User: The target is the cysteine desulfuration protein SufE from Fibrobacterota.

Target sequence: MSEVIEKRLEEVRAKFATFTAPGADPDDKWNYIIGLAKAHKGMDESLKNEKFIVVGCAATMYLVPQFTGSAIHFEMDVEGGTTNPLISRGLGALALSIYNDMAPADILAVDPKFFQDIGLNVGLSPTRSNGFASLLKQIYLYARVYDAISKK

Starting binder: GDEDDDEEDDERYRRVKKRLKKVLKKFLKRIEDLFDLGGDGEESIAEINEQVENFFESLAVQFKAVGDPEESIELLEYVADELEEELEQ

A model of the two together, with the target as the first chain:
């Protein structure tokens, strides 16, 4: 596993540990995720195509991969609806903070139970939990496909 | 009734799995052809990305035909499992 992705995992784990510390504000986790959403650069409208929609998400989430020959660059956005998409967009941004611009093999080496282990799902609605799980499955399928191609 | 709906859903789900496996095998054949014809690494990253895009577009067509988000997630996992099996060869 790459030192880069290991460092990303450690940083996220350390950050999430602060949310369960004695005296922690129960809203700190959600404010952090919303902050990630607000910092996340949006996707160009020309990339918002039906083929890039992540299945299983209640909000319309786009995930667009671009293999560089050595790494996968992902772009992600969540379509604004009648409800605030910031949690879903922030969850997507969190995933990309770990996986973006990594080699397919480095992505595949990460156990996706990591997110459950750090307590991400605690207090998350079933709909958002399922959407996040689907996002992870989509990222891993892209990684599997590009890993297979690179081994040719 | 409900039993009839369940049987039709099972048959439809099984047909989608069969189509997904066919889509996957066709994709892998196209990737093989791409490398066989290129031979020297002149195959562009753009051609690889185009083939992957076409593959996922074909998957999306099948997922849309199912129309159920939970089943679509299961079918994603099925495609991942089938890919692993094909690569063991």
């Amino acid at each position: 596993m790459s030192e880069v992705i290991e460092k990303r995992l450690e940083e996220v784990r350390a950050k999430f540990a602060t949310f369960t510390a004695p005296g922690a504000d129960p809203d700190d986790k959600w404010n952090y995720i919303i902050g990630l959403a607000k910092a996340h650069k949006g996707m160009d409208e020309s990339l918002k195509n039906e083929k890039f929609i992540v299945v299983g998400c209640a909000a319309t989430m786009y995930l667009v991969p671009q293999f560089t020959g050595s790494a996968i660059h992902f772009e992600m956005d969540v379509e604004g609806g009648t409800t605030n998409p910031l949690i879903s967009r922030g969850l997507g941004a969190l995933a990309l903070s770990i996986y973006n611009d990594m080699a397919p093999a480095d992505i595949l080496a990460v156990d996706p139970k990591f997110f459950q282990d750090i307590g991400l799902n605690v207090g998350l609605s079933p709909t958002r939990s399922n959407g996040f799980a689907s996002l992870l499955k989509q990222i891993y399928l892209y990684a599997r496909v590009y890993d297979a191609i690179s081994k040719k | 009734g409900d039993e009839d709906d369940d049987e039709e859903d099972d048959e439809r789900y099984r047909r989608v799995k069969k189509r997904l496996k066919k889509v996957l095998k066709k994709f892998l054949k196209r990737i093989e052809d791409l490398f066989d014809l290129g031979g020297d690494g002149e195959e562009s990253i753009a051609e690889i990305n185009e083939q992957v895009e076409n593959f996922f577009e074909s998957l999306a067509v099948q997922f849309k035909a199912v129309g159920d988000p939970e089943e679509s997630i299961e079918l994603l996992e099925y495609v991942a499992d089938e890919l692993e099996e094909e690569l063991e060869q």

Model: All structures and outcomes here come from prediction, not from measurement.

User: What does tryptophan in place of Ile45, in the binder's second helix, do?

Model: The change is predicted to be damaging. Isoleucine rests against the target's loop residues Thr68 and Gly69. Tryptophan also reaches Phe67 and Ile149, but binder Ile48 loses target Tyr146, suggesting that the bulky ring disturbs nearby packing.

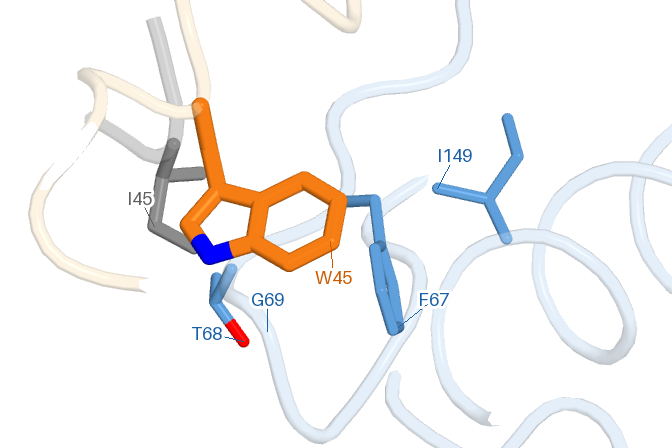
Tryptophan (orange) in place of Ile45 (gray), with target Phe67, Thr68, Gly69 and Ile149 (blue). Throughout, dashed lines are the polar contacts of just the one model drawn; only those that persist from model to model count as bonds in the text.

User: And tyrosine in place of Glu77, in the third helix?

Model: It is predicted to be tolerated, with no gain, so the parent stays. Glutamate forms a salt bridge with target Lys137, whereas tyrosine lies against that lysine. The charge pair appears dispensable.

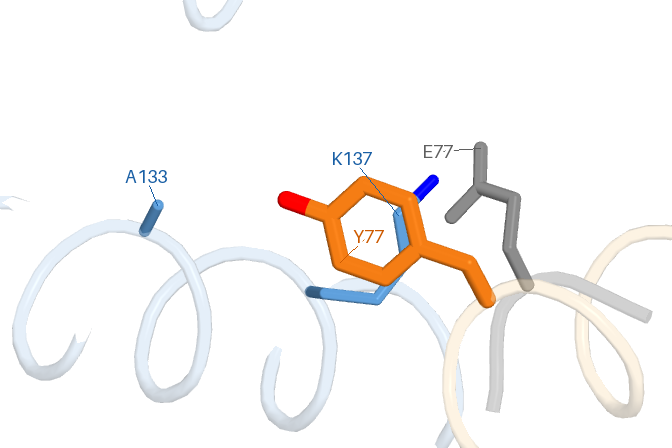
Tyrosine in place of Glu77, with target Ala133 and Lys137.

User: What about histidine in place of Asn49, in the second helix?

Model: This is expected to hurt. Asparagine touches target Phe67 and hydrogen-bonds to both its backbone and Tyr146. Histidine keeps only the Tyr146 bond, probably because its ring cannot reproduce the amide's bonding geometry.

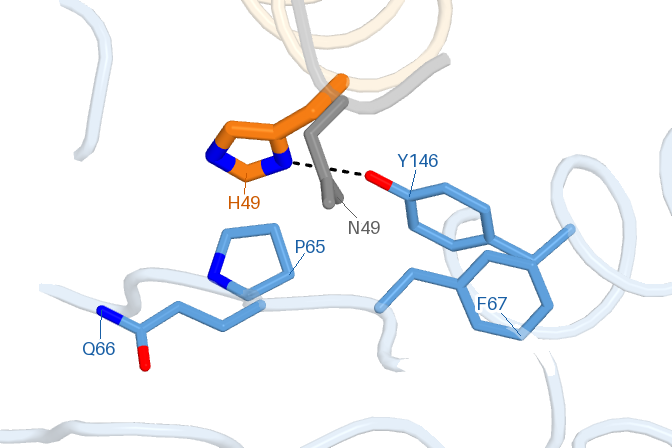
Histidine in place of Asn49, with target Phe67 and Tyr146.

User: How does tyrosine in place of Glu32, in the first helix, fare?

Model: It is computed to be unfavorable. Glutamate only grazes target Lys152, and tyrosine settles against it. Elsewhere, binder Leu76 and Glu84 lose their packing against target Gln138 and Arg144, respectively, which may outweigh the new contact.

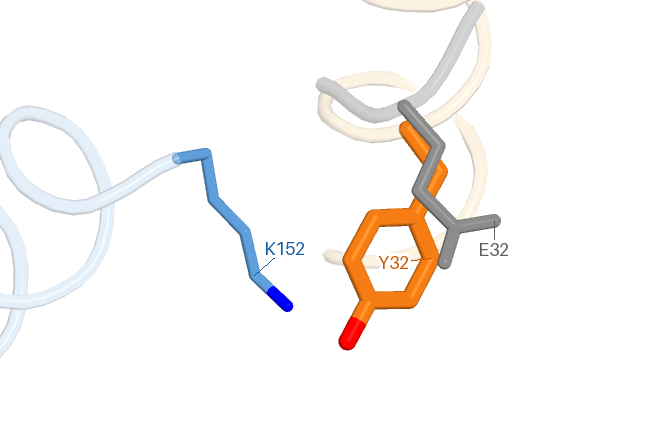
Tyrosine in place of Glu32, with target Lys152.

User: And glutamine in place of Glu57, in the second helix?

Model: The prediction is neutral, and the parent stands. Both side chains lean on target Lys51 without a salt bridge, so the negative charge seems to contribute little.

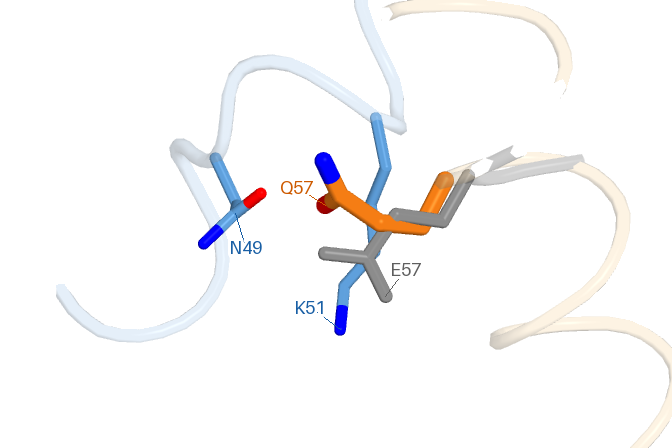
Glutamine in place of Glu57, with target Asn49 and Lys51.

User: What happens with tyrosine in place of Ile45?

Model: This step is expected to hurt. Tyrosine keeps target Gly69 and trades Thr68 for Phe67, while binder Val52 loses target Val145. As with tryptophan, an aromatic ring here may be too large for the second helix to sit well.

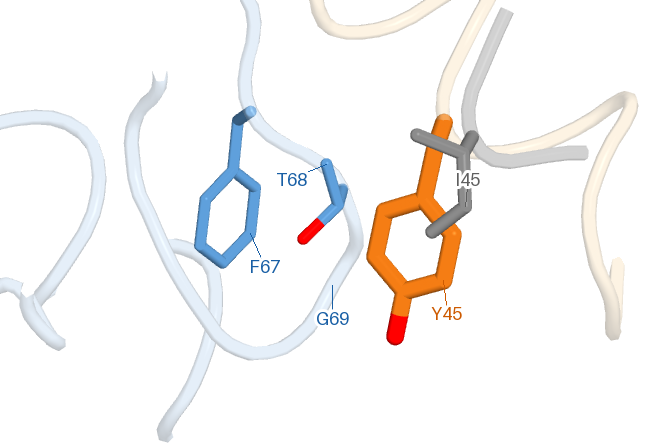
Tyrosine in place of Ile45, with target Phe67, Thr68 and Gly69.

User: And tryptophan in place of Phe56, in the second helix?

Model: That is predicted to be damaging. Phenylalanine nestles against target Leu141 and Tyr142. Tryptophan retains both and adds Gln138, but binder Val52 again parts from target Val145. This hydrophobic patch may lack room for a larger ring.

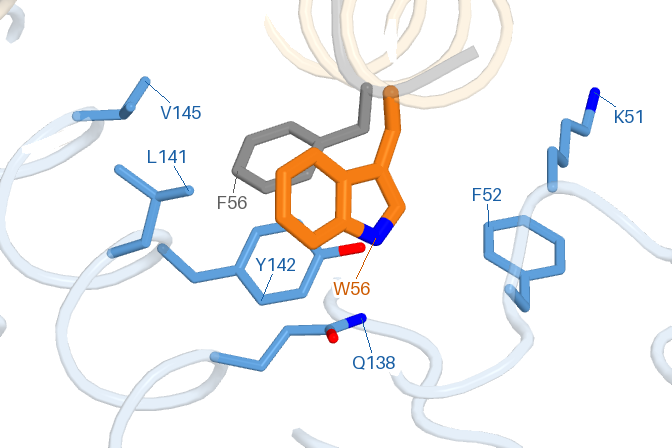
Tryptophan in place of Phe56, with target Gln138, Leu141, Tyr142 and Val145.

User: What does isoleucine in place of Pro69, early in the third helix, do?

Model: The computed result is unfavorable. Isoleucine presses against target Gly56, which proline only brushes, but binder Leu76 and Glu84 lose packing against target Gln138 and Arg144. Proline often suits the start of a helix, so replacing it may shift this one.

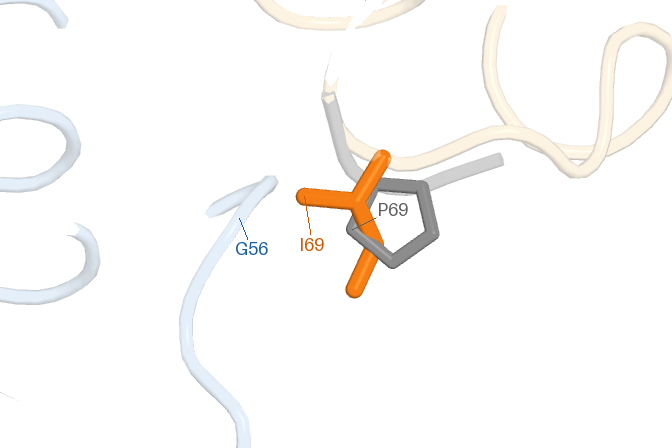
Isoleucine in place of Pro69, with target Gly56.

User: How about lysine in place of Ala65, late in the second helix?

Model: It is predicted to be advantageous, and this design becomes the parent. Neither residue makes a lasting contact with the target, so the contacts do not explain the gain.

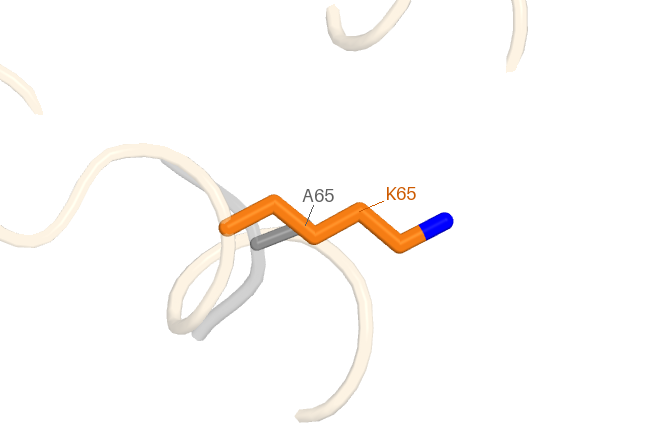
Lysine in place of Ala65, with no target residue near enough to show.

User: And aspartate in place of Glu77?

Model: The change is predicted to be tolerated, but is not kept. Both acids touch target Lys137 and form a salt bridge with it. The flexible lysine can presumably accommodate a shorter partner.

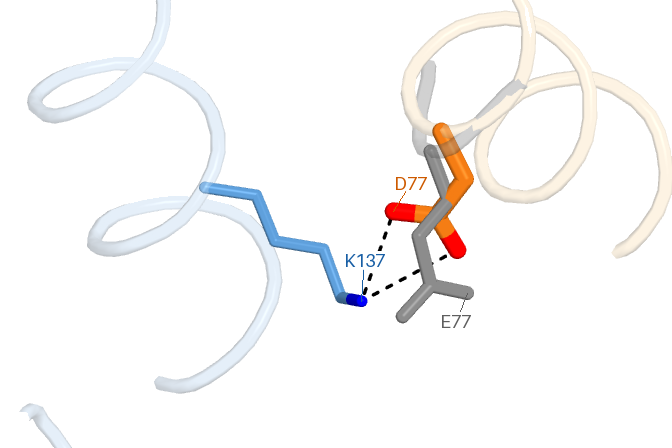
Aspartate in place of Glu77, with target Lys137.

User: What about lysine in place of Leu76, in the third helix?

Model: This is expected to help, and it joins Lys65 in the parent. Leucine lies against target Lys137. Lysine preserves that contact and adds hydrogen bonds to target Gln138 and the backbones of Val55 and Ser134. Its amino group probably satisfies oxygen atoms that leucine cannot bond with. Neighboring contacts also rearrange: binder Ile73 trades target Gly56 for Ala133, and target Val55 meets binder Lys64 instead of Ser72.

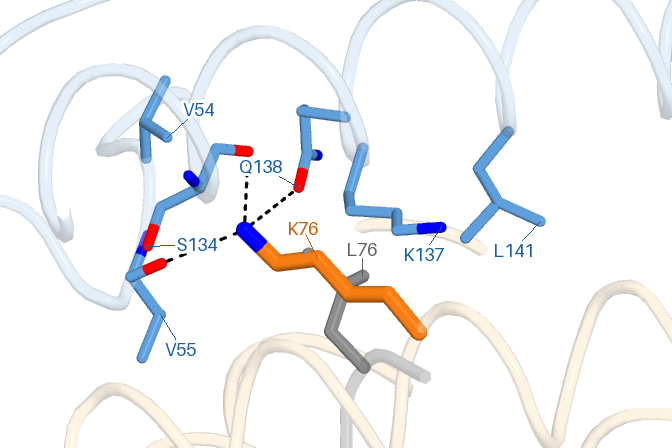
Lysine in place of Leu76, with target Val55, Ser134, Lys137 and Gln138.

User: How does leucine in place of Ile45 fare?

Model: It is computed to be neutral, leaving the parent unchanged. Leucine keeps target Thr68 and Gly69 and adds Phe67. Binder Ile48 loses target Tyr146, as it does with tryptophan, so that loss alone cannot explain tryptophan's result. Moderate aliphatic size seems the better guide.

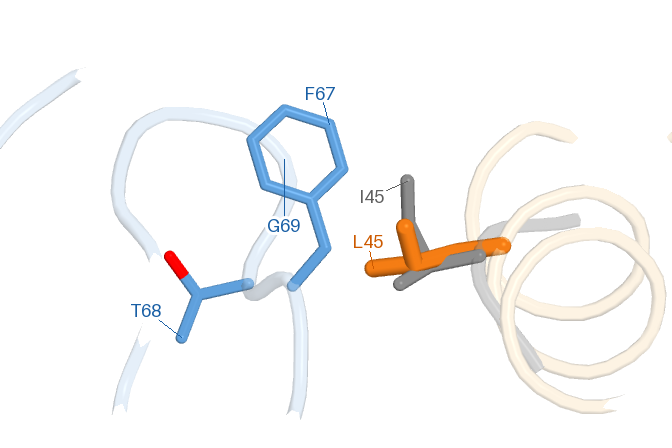
Leucine in place of Ile45, with target Phe67, Thr68 and Gly69.

User: And glutamine in place of Asn49?

Model: This step is predicted to be tolerated and is not carried forward. Glutamine keeps the hydrogen bonds to target Tyr146 and the Phe67 backbone and adds one to the Pro65 backbone, though some nearby packing is lost. Set beside histidine, it suggests that the bond to Phe67 matters.

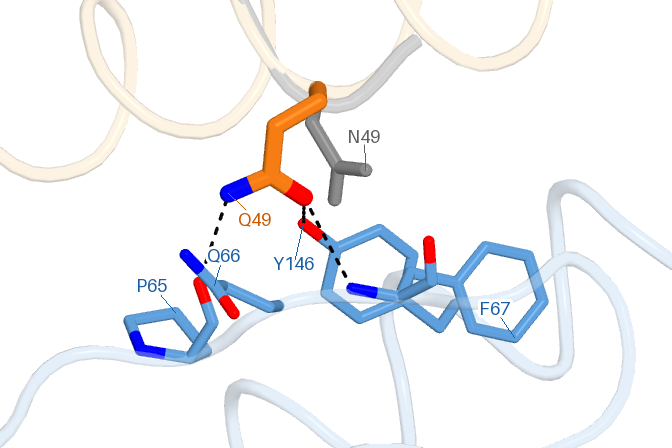
Glutamine in place of Asn49, with target Pro65, Phe67 and Tyr146.

User: What does asparagine in place of Glu32 do?

Model: It is expected to make little difference, so glutamate stays. In the current parent, Glu32 forms a salt bridge with target Lys152, and asparagine substitutes a hydrogen bond. A small polar partner apparently suffices.

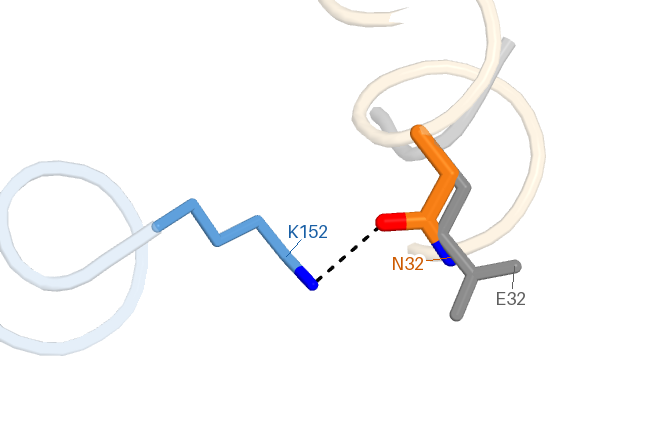
Asparagine in place of Glu32, with target Lys152.

User: And asparagine in place of Ala60, in the second helix?

Model: The computed effect is neutral, and the parent holds. Alanine scarcely reaches target Val55, while asparagine contacts it and hydrogen-bonds to the backbones of target Lys51 and Ile53. Binder Glu32 loses its salt bridge. The cost of stripping water from the amide may offset the new bonds.

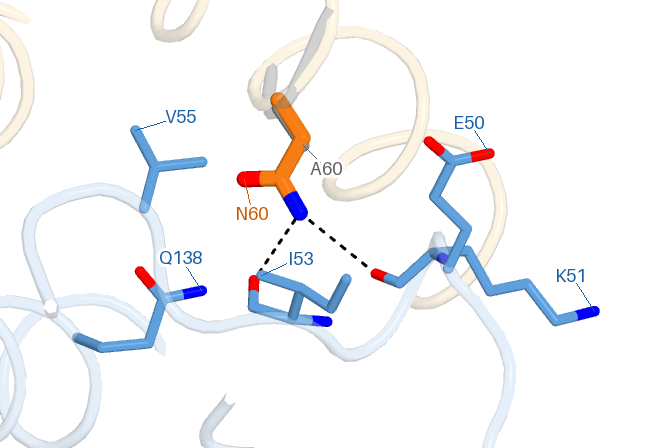
Asparagine in place of Ala60, with target Lys51, Ile53 and Val55.

User: What about serine in place of Gly1, at the binder's amino terminus?

Model: It is predicted to be tolerated, without being adopted. Neither residue engages the target consistently from this loop.

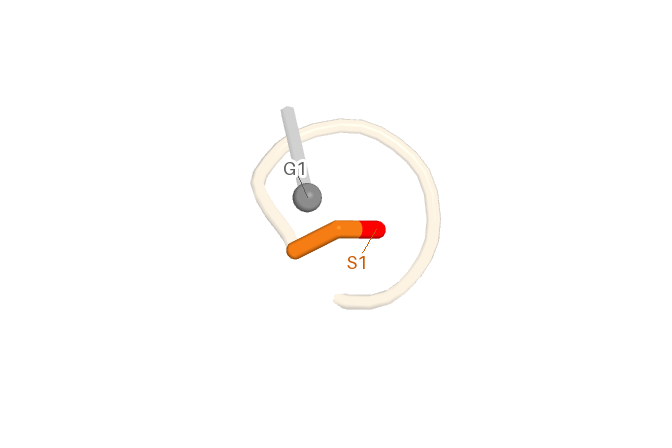
Serine in place of Gly1, with no target residue near enough to show.

User: And isoleucine in place of Leu83, in the third helix?

Model: No real change is predicted, so leucine remains. Isoleucine keeps target Arg144 and Val145 but loses Ala148. Binder Phe63 and Lys76 gain contact with target Leu141, which may compensate.

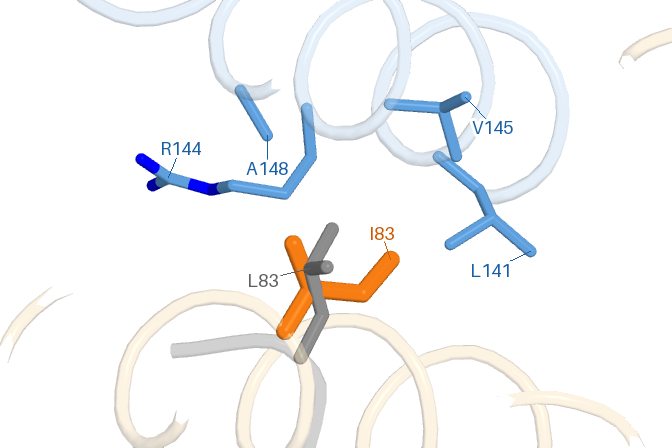
Isoleucine in place of Leu83, with target Leu141, Arg144, Val145 and Ala148.

User: Which design comes out best?

Model: The one with lysine in place of both Ala65 and Leu76. It is predicted to be far better than the start, with a confidently modelled interface.

Final binder: GDEDDDEEDDERYRRVKKRLKKVLKKFLKRIEDLFDLGGDGEESIAEINEQVENFFESLAVQFKKVGDPEESIELKEYVADELEEELEQ

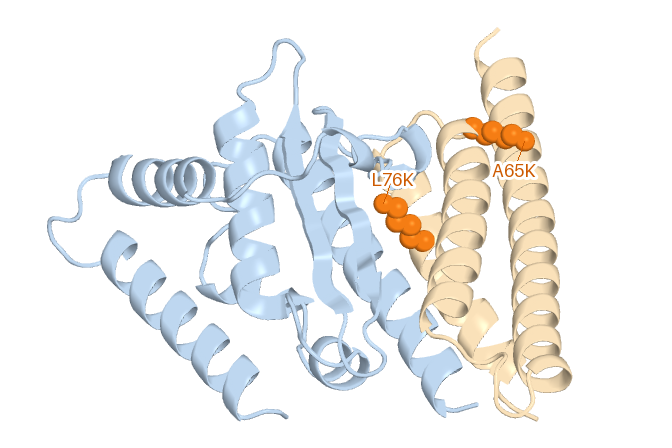
The whole final complex, with the target pale blue, the binder pale orange and the changed side chains, Lys65 and Lys76, as orange spheres.

User: What does this target want from a binder?

Model: The predictions favor a hydrophobic face with well-placed hydrogen bonds around it. Binder Phe27, Ile31, Ile48, Val52, Phe56 and Leu83 cover the target helix bearing Leu141, Tyr142, Val145, Tyr146 and Ile149. Of these binder positions, only 56 and 83 are varied: the first prefers phenylalanine to tryptophan, and the second accepts leucine or isoleucine.

Elsewhere on the binder, the predictions favor lysine at 76, bonding to the target's backbone and Gln138, an amide at 49, bridging target Phe67 and Tyr146, and isoleucine or leucine at 45. Lysine at 65 is also favored, for reasons the contacts leave open. Positions 32, 57 and 77 can each give up their negative charge.

The predictions argue against tryptophan or tyrosine at 45, tryptophan at 56, tyrosine at 32, histidine at 49 and isoleucine at 69. Several of these add contact locally while contacts elsewhere disappear, so a side chain is best judged by how the whole interface responds.